Target, a DUF192 domain-containing protein from Armatimonadota (possibly a single domain of it): MMRFLLLSTLMMATFLPAGAGTQGPPDSSLRLYPLKDLRVVKVGLGKVTIPCWLMDTRAKQAEGMMYLTASEVPMDKGMLFAFPDAQPRSFYNRNVTFDLDLAYIDAQGVAFKRIVLKAKSEKSVPSEKPAKYVLEMRAGAFKKLGIKSGSKFSIPKDAVGK

Starting design, a minibinder of 69 residues: MSDAEKLKEYSEDIFKRVEMKFSEETKQKIFDFLLKNAPNIEEAKEELSEAFVAYLKNGDLSLFEKMAQ

Predicted starting complex, target first:
């Protein structure tokens, strides 16, 4: 009796496919974390300042760019993932409908791997080395800014992951 | 509002978003788990939010199931 009730509860949840509400056009009103409520930090790159939404918790990081349209992400604004520690990371673009430039960044603020995540790609791309930060921008932004492996970012010390 | 009342309001919003129907018993177990085990309301909301996003992205209920034990 009790086992059937537990299975029924679990089975109800499994009948809704992940991403069913994301098959149509993205709708940012569905975000758990509206962009307007995210802290914006200033990431330095030489003389340039890149404003970035700060993703400093596991839930924010898991949501990432999900539900956003490309027009909601300006070419000169980024999303900075700040983790509490440097660890190997893996990123994909499964729930995002536009291409992203991504940099894996070490604890010293140095980009050590740069990739492009294609729209909706389920291919996870590992950092292979410990990353303390990840910077995402719309594809083409890194070329425009000269961001590559070896780029040194100045990340605010209070941009701390939880 | 008290932290418990704030957490209740937040959790009801999350459950509404999930579109699946947790039983009232399951919702209460999740709420009680968060009140008992999280060191503060912000951590309680974080755990619940993480479970929700894992479900949305992957169909993964394991974090909710852990809370409802």
């Amino acid at each position: 009796m009790m086992r059937f009730l537990l299975l029924s509860t679990l089975m109800m949840a499994t009948f809704l496919p992940a991403g069913a509400g994301t098959q149509g056009p993205p709708d940012s009103s569905l975000r758990l974390y509206p962009l307007k409520d995210l802290r914006v930090v200033k990431v330095g790159l030489g003389k340039v300042t890149i404003p970035c939404w700060l993703m400093d918790t596991r839930a924010k990081q898991a949501e990432g760019m999900m539900y956003l349209t490309a027009s909601e992400v300006p070419m000169d604004k980024g999303m900075l993932f700040a983790f509490p520690d440097a660890q190997p990371r893996s990123f994909y673009n499964r729930n995002v409908t536009f291409d992203l430039d991504l940099a894996y960044i070490d604890a010293q603020g140095v980009a050590f791997k740069r990739i492009v995540l294609k729209a909706k790609s389920e291919k996870s791309v590992p950092s292979e080395k410990p990353a303390k930060y990840v910077l995402e921008m719309r594809a083409g932004a890194f070329k425009k800014l000269g961001i590559k492996s070896g780029s040194k970012f100045s990340i605010p010390k209070d941009a701390v992951g939880k | 509002m008290s932290d418990a009342e704030k957490l209740k309001e937040y959790s009801e919003d999350i459950f509404k978003r999930v579109e699946m129907k947790f039983s009232e018993e399951t919702k209460q177990k999740i709420f009680d788990f968060l009140l008992k085990n999280a060191p503060n309301i912000e951590e309680a909301k974080e755990e619940l939010s993480e479970a929700f996003v894992a479900y949305l992205k992957n169909g993964d209920l394991s974090l909710f199931e852990k809370m409802a034990q």

The site centers on a target helix bearing Arg58, Ala59, Ala62 and Glu63, with Thr57 just before it. Target loops supply the surroundings, including Leu32, Tyr33, Met66, Tyr67, Tyr92, Arg94, Asn95 and the stretch from Pro17 to Thr22. From here on, target residues are marked as such, and all others belong to the binder.

The starting design docks mainly through helix 3. Glu46 and Glu50 face the area around target Arg58, Val53 rests on target Ala62 and Glu63, and Leu56, Lys57 and Asn58 reach the loops. All structures and effects on binding here come from a computer model's assessment of the interface, and none is measured. Each round mutates the best design so far and is judged against it.

Round 1 changes Glu43 to Asp and Lys57 to Asp, both in helix 3, and is predicted to impair binding severely. Glu43 has no stable partner, but Lys57 hydrogen-bonds to the backbone of target Ala62 and lies against target Met66, Tyr92 and Asn95. The variant cannot be placed reliably on the target. A short, acidic aspartate probably cannot fill the role of the long lysine, although the two mutations are not tested separately.

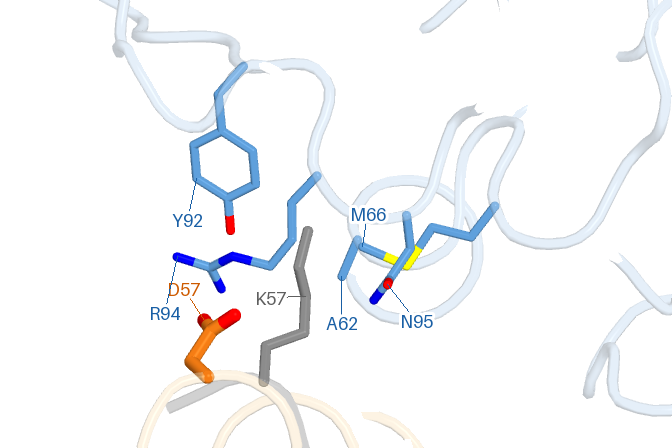
Lys57 to Asp beside target Ala62, Met66, Tyr92 and Asn95, with the old side chain gray, the new one orange and target residues blue. Dashes in these pictures mark polar contacts in a single prediction; the description keeps to bonds found in a majority of the models.

Round 2 pairs Lys21 to Tyr, in a loop, with Glu43 to Trp, and the result is a large predicted loss. Neither original residue holds a steady contact, and the variant has no dependable docking arrangement, so the contacts leave this loss unexplained.

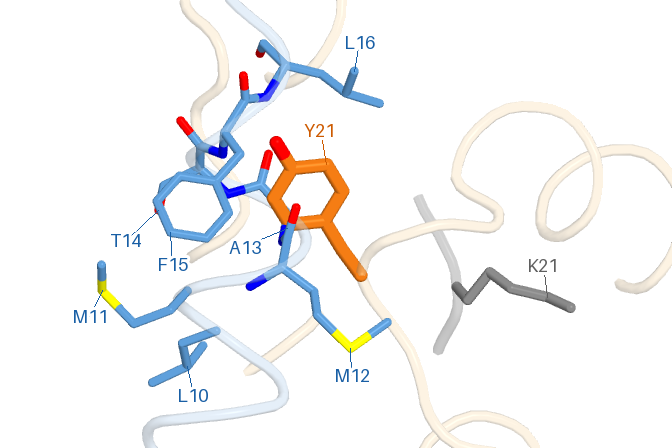
Lys21 to Tyr, overlaid on the earlier pose, near target Leu10 through Leu16.

In round 3, Glu46 to Asn is strongly disfavored by the calculation. Glu46 hydrogen-bonds to target Thr57 and to the backbone of target Arg58 and Ala59, whereas with asparagine no credible complex emerges. The first turn of a helix exposes backbone NH groups that suit a negative charge, and a shorter, neutral amide is probably a poor substitute there.

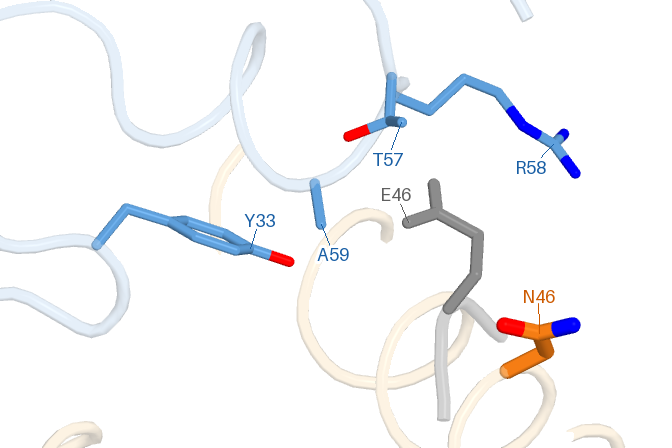
Glu46 to Asn with target Tyr33, Thr57, Arg58 and Ala59.

Round 4, Ala54 to Phe in helix 3, is predicted to improve binding. Alanine makes no lasting contact, while the larger ring reaches target Met11. The binder shifts, bringing Asn37, Ala38 and Pro39 against target Phe4 and giving up the hydrogen bonds from Arg17 to target Leu30 and from Glu46 to target Thr57. The added nonpolar contact plausibly outweighs those losses. Phe54 is carried forward.

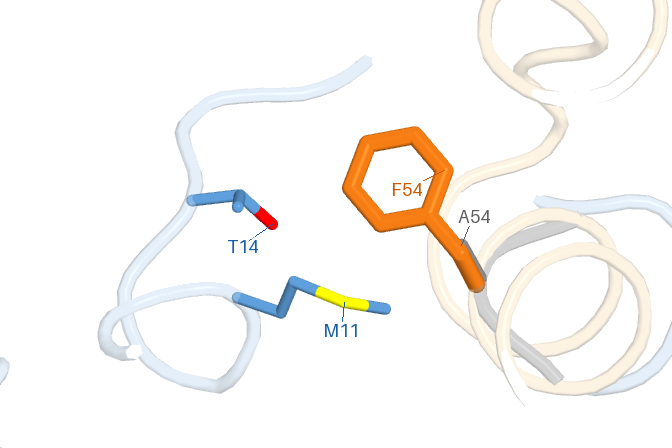
Ala54 to Phe near target Met11 and Thr14, with the old binder overlaid on the new pose.

Round 5 tries Glu46 to Asn with Phe54 present, and it is expected to reduce affinity sharply. Here the glutamate still bonds to the backbone of target Arg58 and Ala59, and replacing it again leaves the binder's position uncertain. Since the bond to target Thr57 is already absent, the backbone bonds look like the important ones.

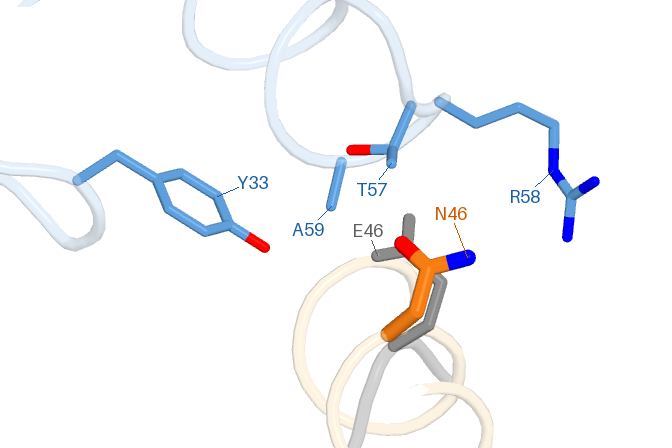
Glu46 to Asn beside target Thr57, Arg58 and Ala59.

Round 6 changes Gly59 to Gln, in the loop after helix 3, and predicted binding is essentially unchanged. Glycine grazes target Gly19 and Ala20, glutamine only brushes target Ala18, and a contact between Glu43 and target Phe4 drops away. The new side chain seems to find little to hold at this edge, so Gly59 stays.

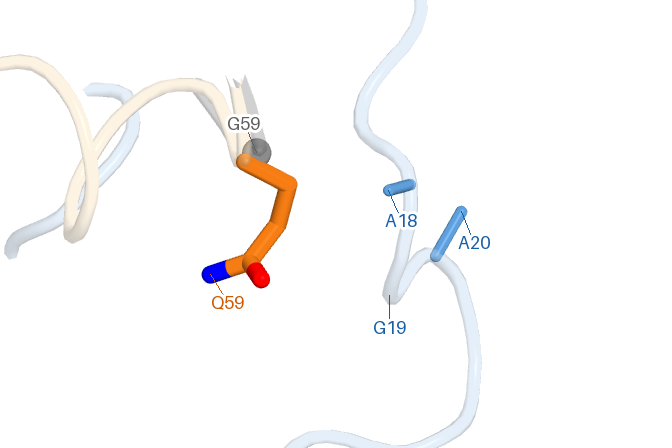
Gly59 to Gln with target Ala18, Gly19 and Ala20.

Round 7 combines Asn37 to Trp in helix 2 with Ser49 to Thr in helix 3, for a large predicted loss. Asn37 lies against target Phe4, and Ser49 sits just within reach of target Leu32, Tyr33 and Ala59. The variant yields no trustworthy placement. Either the bulky indole or the branched threonine could crowd the interface, and the pair does not tell us which.

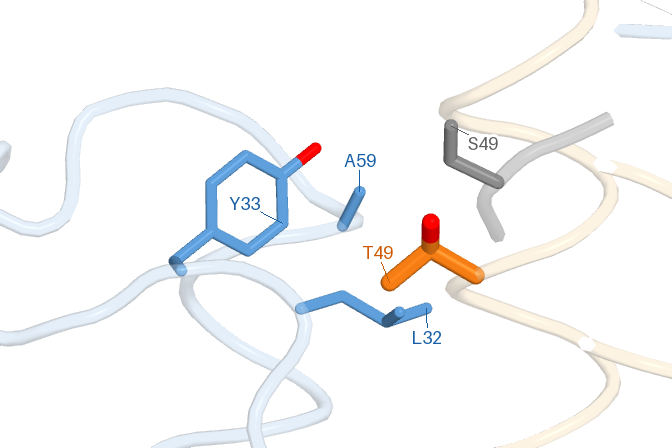
Ser49 to Thr with target Leu32, Tyr33 and Ala59.

In round 8, Leu63 to Lys in helix 4 is favored by the calculation. Leucine touches target Leu7, while lysine has no regular partner. The binder moves, and Asn37, Ala38 and Pro39 leave target Phe4. Lost contacts alone do not explain a gain, though lysine may suit a position that now faces solvent. Lys63 joins Phe54 in the best design so far.

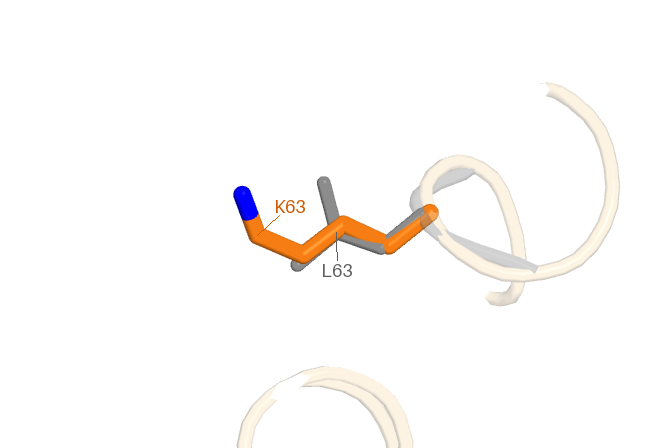
Leu63 to Lys, with the old binder overlaid on the new pose and no target residue near enough to draw.

Round 9 makes Tyr10 to Phe in helix 1 together with Glu50 to Lys, and is predicted to impair binding greatly. Tyr10 only skims target Leu32 and Tyr33, whereas Glu50 forms a salt bridge with target Arg58. No reliable complex is found for the variant. Placing a positive charge beside that arginine is the likelier cause, though the lost tyrosine hydroxyl may contribute.

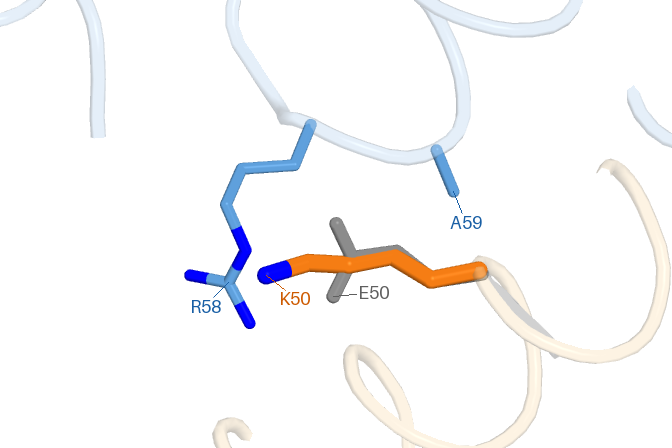
Glu50 to Lys, overlaid on the earlier pose, with target Arg58 and Ala59.

Round 10, Glu46 to Leu, brings a large predicted loss. Leucine's side chain cannot accept the hydrogen bonds that glutamate takes from the backbone of target Arg58 and Ala59, and the binder no longer settles convincingly. Nonpolar bulk apparently cannot replace this polar anchor.

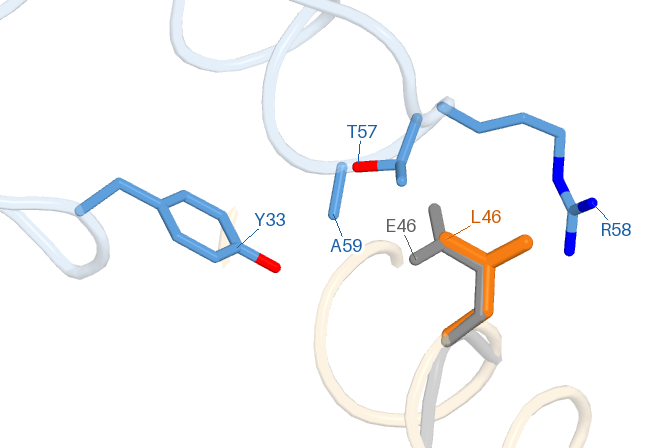
Glu46 to Leu, overlaid on the earlier pose, with target Thr57, Arg58 and Ala59.

Round 11 changes Asn58 to Trp at the end of helix 3, and the calculation shows no clear preference. Asparagine hydrogen-bonds to target Arg94, while tryptophan lies against target Tyr92 and Arg94. As the binder adjusts, Glu46 gains packing with target Ala59 and Tyr55 with target Ala20, but Leu56 loses it with target Met66 and Lys57 with target Ala62 and Asn95. The exchanges seem to cancel, and Asn58 is retained.

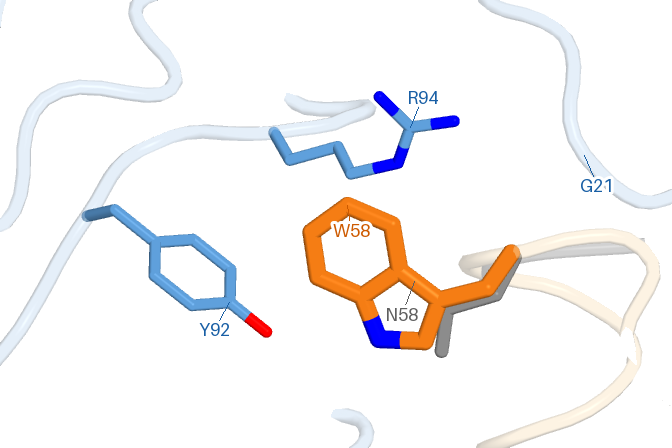
Asn58 to Trp with target Gly21, Tyr92 and Arg94.

Round 12 introduces Glu46 to Asp and Glu50 to Phe, which together are expected to enhance affinity. In a shifted pose, Asp46 keeps the backbone bond to target Ala59, bonds to target Thr57, and trades the backbone bond to target Arg58 for a salt bridge. Phe50 gives up the salt bridge of Glu50 but spreads over target Arg58, Ala59 and Ala62, and Glu47 now pairs with that arginine. Packing is lost between Phe52 and target Leu32, and between Lys57 and target Ala62.

This suggests a division of labor, in which neighboring acids satisfy the charge while the ring covers a small nonpolar patch. Neither mutation can take the credit alone, and both are carried forward.

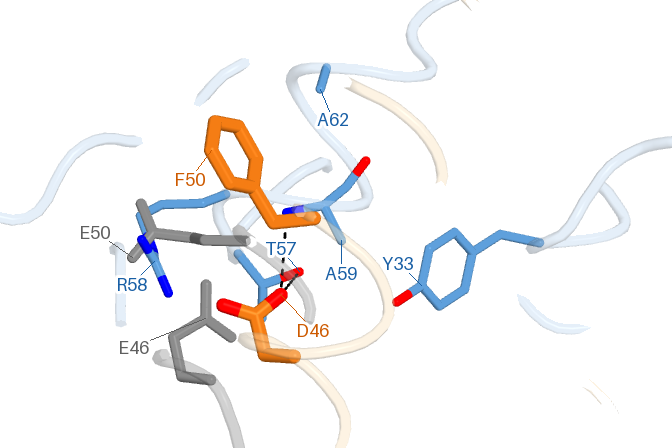
Glu46 to Asp and Glu50 to Phe with target Thr57, Arg58, Ala59 and Ala62.

Round 13, Asp46 to Trp with Phe50 to Tyr, is heavily disfavored. Both positions leave the target helix as the binder adopts a different pose. Trp46 lands among target Ala20, Gly21, Met66, Tyr67 and Asn95, and Tyr50 meets target Leu16 and Leu32. Removing the acidic anchor probably drives the move, though the tyrosine may share the blame. Fresh contacts need not mean a better interface.

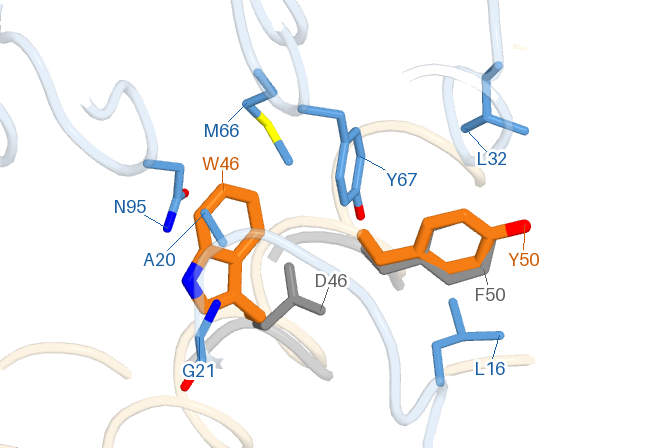
Asp46 to Trp and Phe50 to Tyr near target Leu16, Leu32, Met66 and Tyr67, with the old binder overlaid on the new pose.

In round 14, Met20 to Pro in the loop after helix 1 gives a predicted gain. Neither residue has a persistent target contact at this stage. The pose shifts, however, restoring the hydrogen bond from Arg17 to the backbone of target Leu30 and the contact of Phe52 with target Leu32. Proline restricts the backbone, so it may help indirectly by shaping the loop. Pro20 is kept.

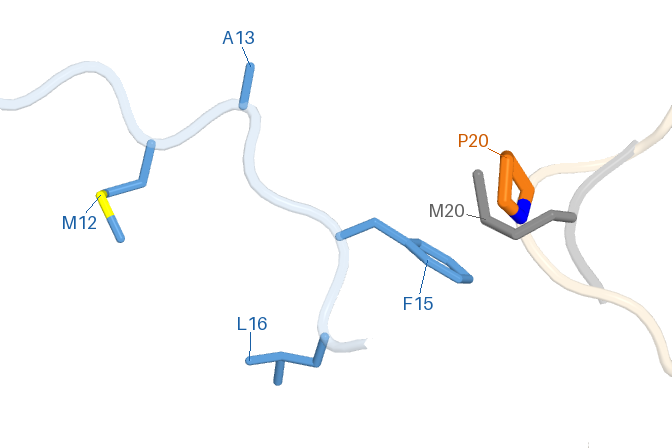
Met20 to Pro near target Met12, Ala13, Phe15 and Leu16.

Round 15 couples Glu43 to Trp with Asp46 to Met and is expected to reduce affinity substantially. Position 43 stays clear of the target with either residue. In the shifted complex, Met46 touches target Thr57 and Arg58 but makes neither the aspartate's hydrogen bonds nor its salt bridge. This fits a need for an acid at position 46, although Trp43 is also part of the predicted loss in round 2.

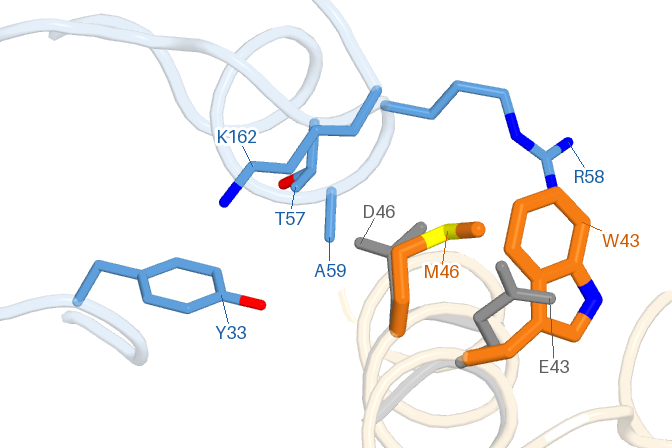
Asp46 to Met and Glu43 to Trp with target Thr57, Arg58, Ala59 and Lys162.

Round 16 makes Arg17 to Lys in helix 1 and Leu56 to Lys in helix 3, leaving predicted affinity about level. Lys17 loses the bond to target Leu30 and merely grazes target Leu32. Leu56 lies against target Gly21 and Met66 and forms main-chain hydrogen bonds with target Ala20 and Gly21, while Lys56, in a shifted pose, only brushes target Leu16 and Tyr67. The contacts do not explain why this costs so little. Neither mutation is adopted.

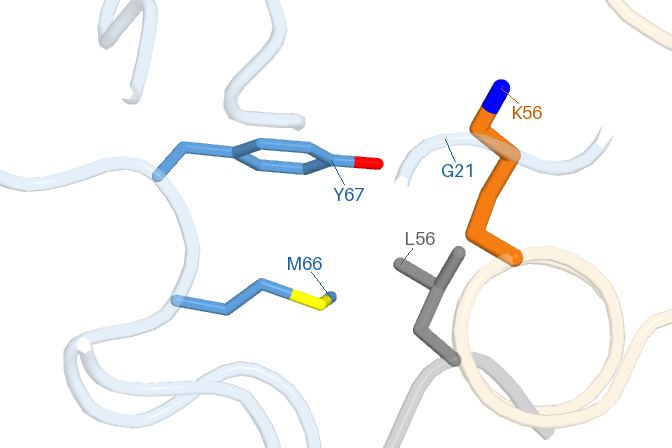
Leu56 to Lys with target Gly21, Met66 and Tyr67.

Round 17, Asp46 to Val, is predicted to impair binding severely. The binder shifts, and valine still touches target Thr57, but the hydrogen bonds and the salt bridge to target Arg58 are gone. As a lone mutation, it supports the inference that the carboxylate is what matters here.

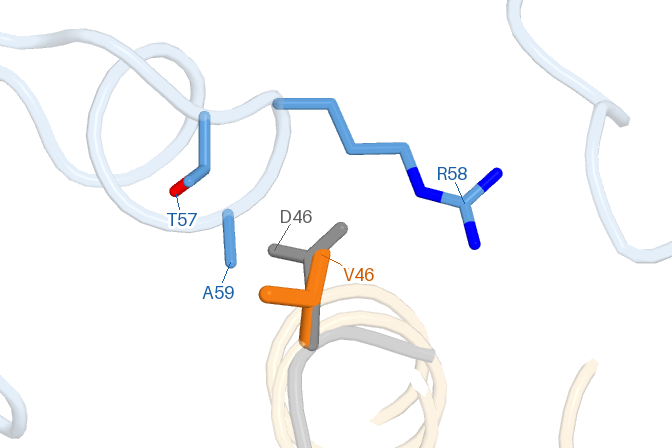
Asp46 to Val with target Thr57, Arg58 and Ala59, the old binder overlaid on the new pose.

In round 18, Ser49 to Ile is disfavored by the calculation. Isoleucine presses against target Leu32, Tyr33 and Ala59, which serine scarcely reaches. Arg17 gains a hydrogen bond to target Tyr67 and Asp46 one to target Tyr33. However, Asp46 exchanges its backbone bond to target Ala59 for simple packing, and Leu56 leaves target Met66. The extra bulk may disturb the nearby anchor, and Ser49 stays.

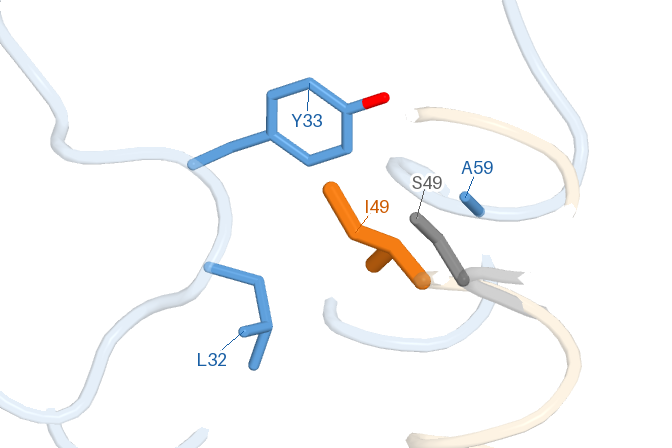
Ser49 to Ile with target Leu32, Tyr33 and Ala59.

Round 19 combines Tyr10 to Phe with Pro20 to Val, for a predicted loss. Position 10 loses its faint contact with target Leu32 and Tyr33. Val20 reaches target Leu16, which proline does not, but Phe52 separates from target Leu32. A looser loop or the missing hydroxyl could be responsible, and neither mutation is kept.

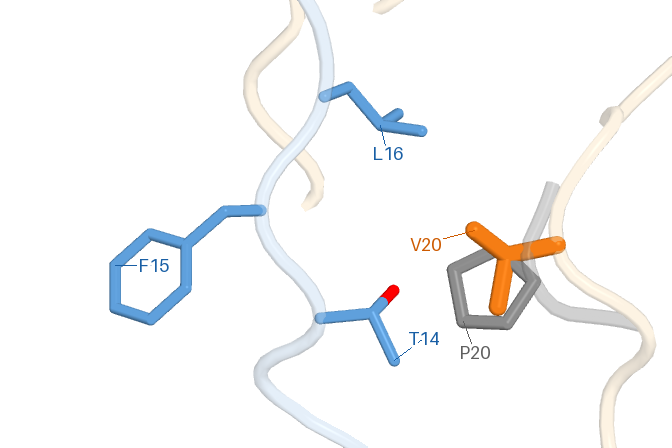
Pro20 to Val with target Thr14, Phe15 and Leu16.

The best design overall is the one from round 14, which carries Met20 to Pro, Glu46 to Asp, Glu50 to Phe, Ala54 to Phe and Leu63 to Lys. It is predicted to bind far better than the start, and its interface is modelled with confidence.

Final design: MSDAEKLKEYSEDIFKRVEPKFSEETKQKIFDFLLKNAPNIEEAKDELSFAFVFYLKNGDLSKFEKMAQ

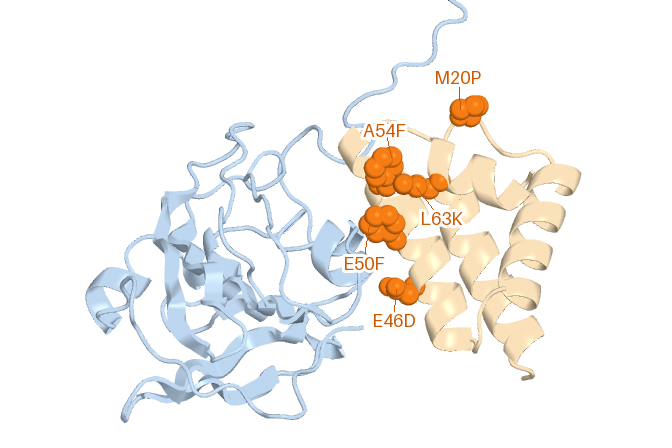
The whole final complex, with the target pale blue, the binder pale orange and the side chains that differ from the start as orange spheres.

The predictions favor a binder that lays helix 3 along the target helix, with an acid at position 46 facing target Thr57, Arg58 and Ala59. The preferred combination is Asp46 with Phe50, whose ring covers target Arg58, Ala59 and Ala62 while Glu47 shares in pairing with the arginine. Nonpolar side chains extend the interface, with Phe52 on target Leu32 and Val53 on target Ala62 and Glu63. Tyr55 and Leu56 meet the target loop around Ala20, the long Lys57 reaches target Met66, Tyr92 and Asn95, and Asn58 bonds to target Arg94. Pro20, Phe54 and Lys63 are also favored, though none holds a steady contact in the final complex.

Positions 17, 56, 58 and 59 tolerate the substitutions tried, with no predicted benefit. The calculations argue most firmly against a neutral residue at position 46, whether polar or hydrophobic, and they prefer a small serine to a bulky isoleucine at 49. On the weaker evidence of paired mutations, they also discourage a positive charge at 50, a short acid at 57, tryptophan at 43 and phenylalanine at 10.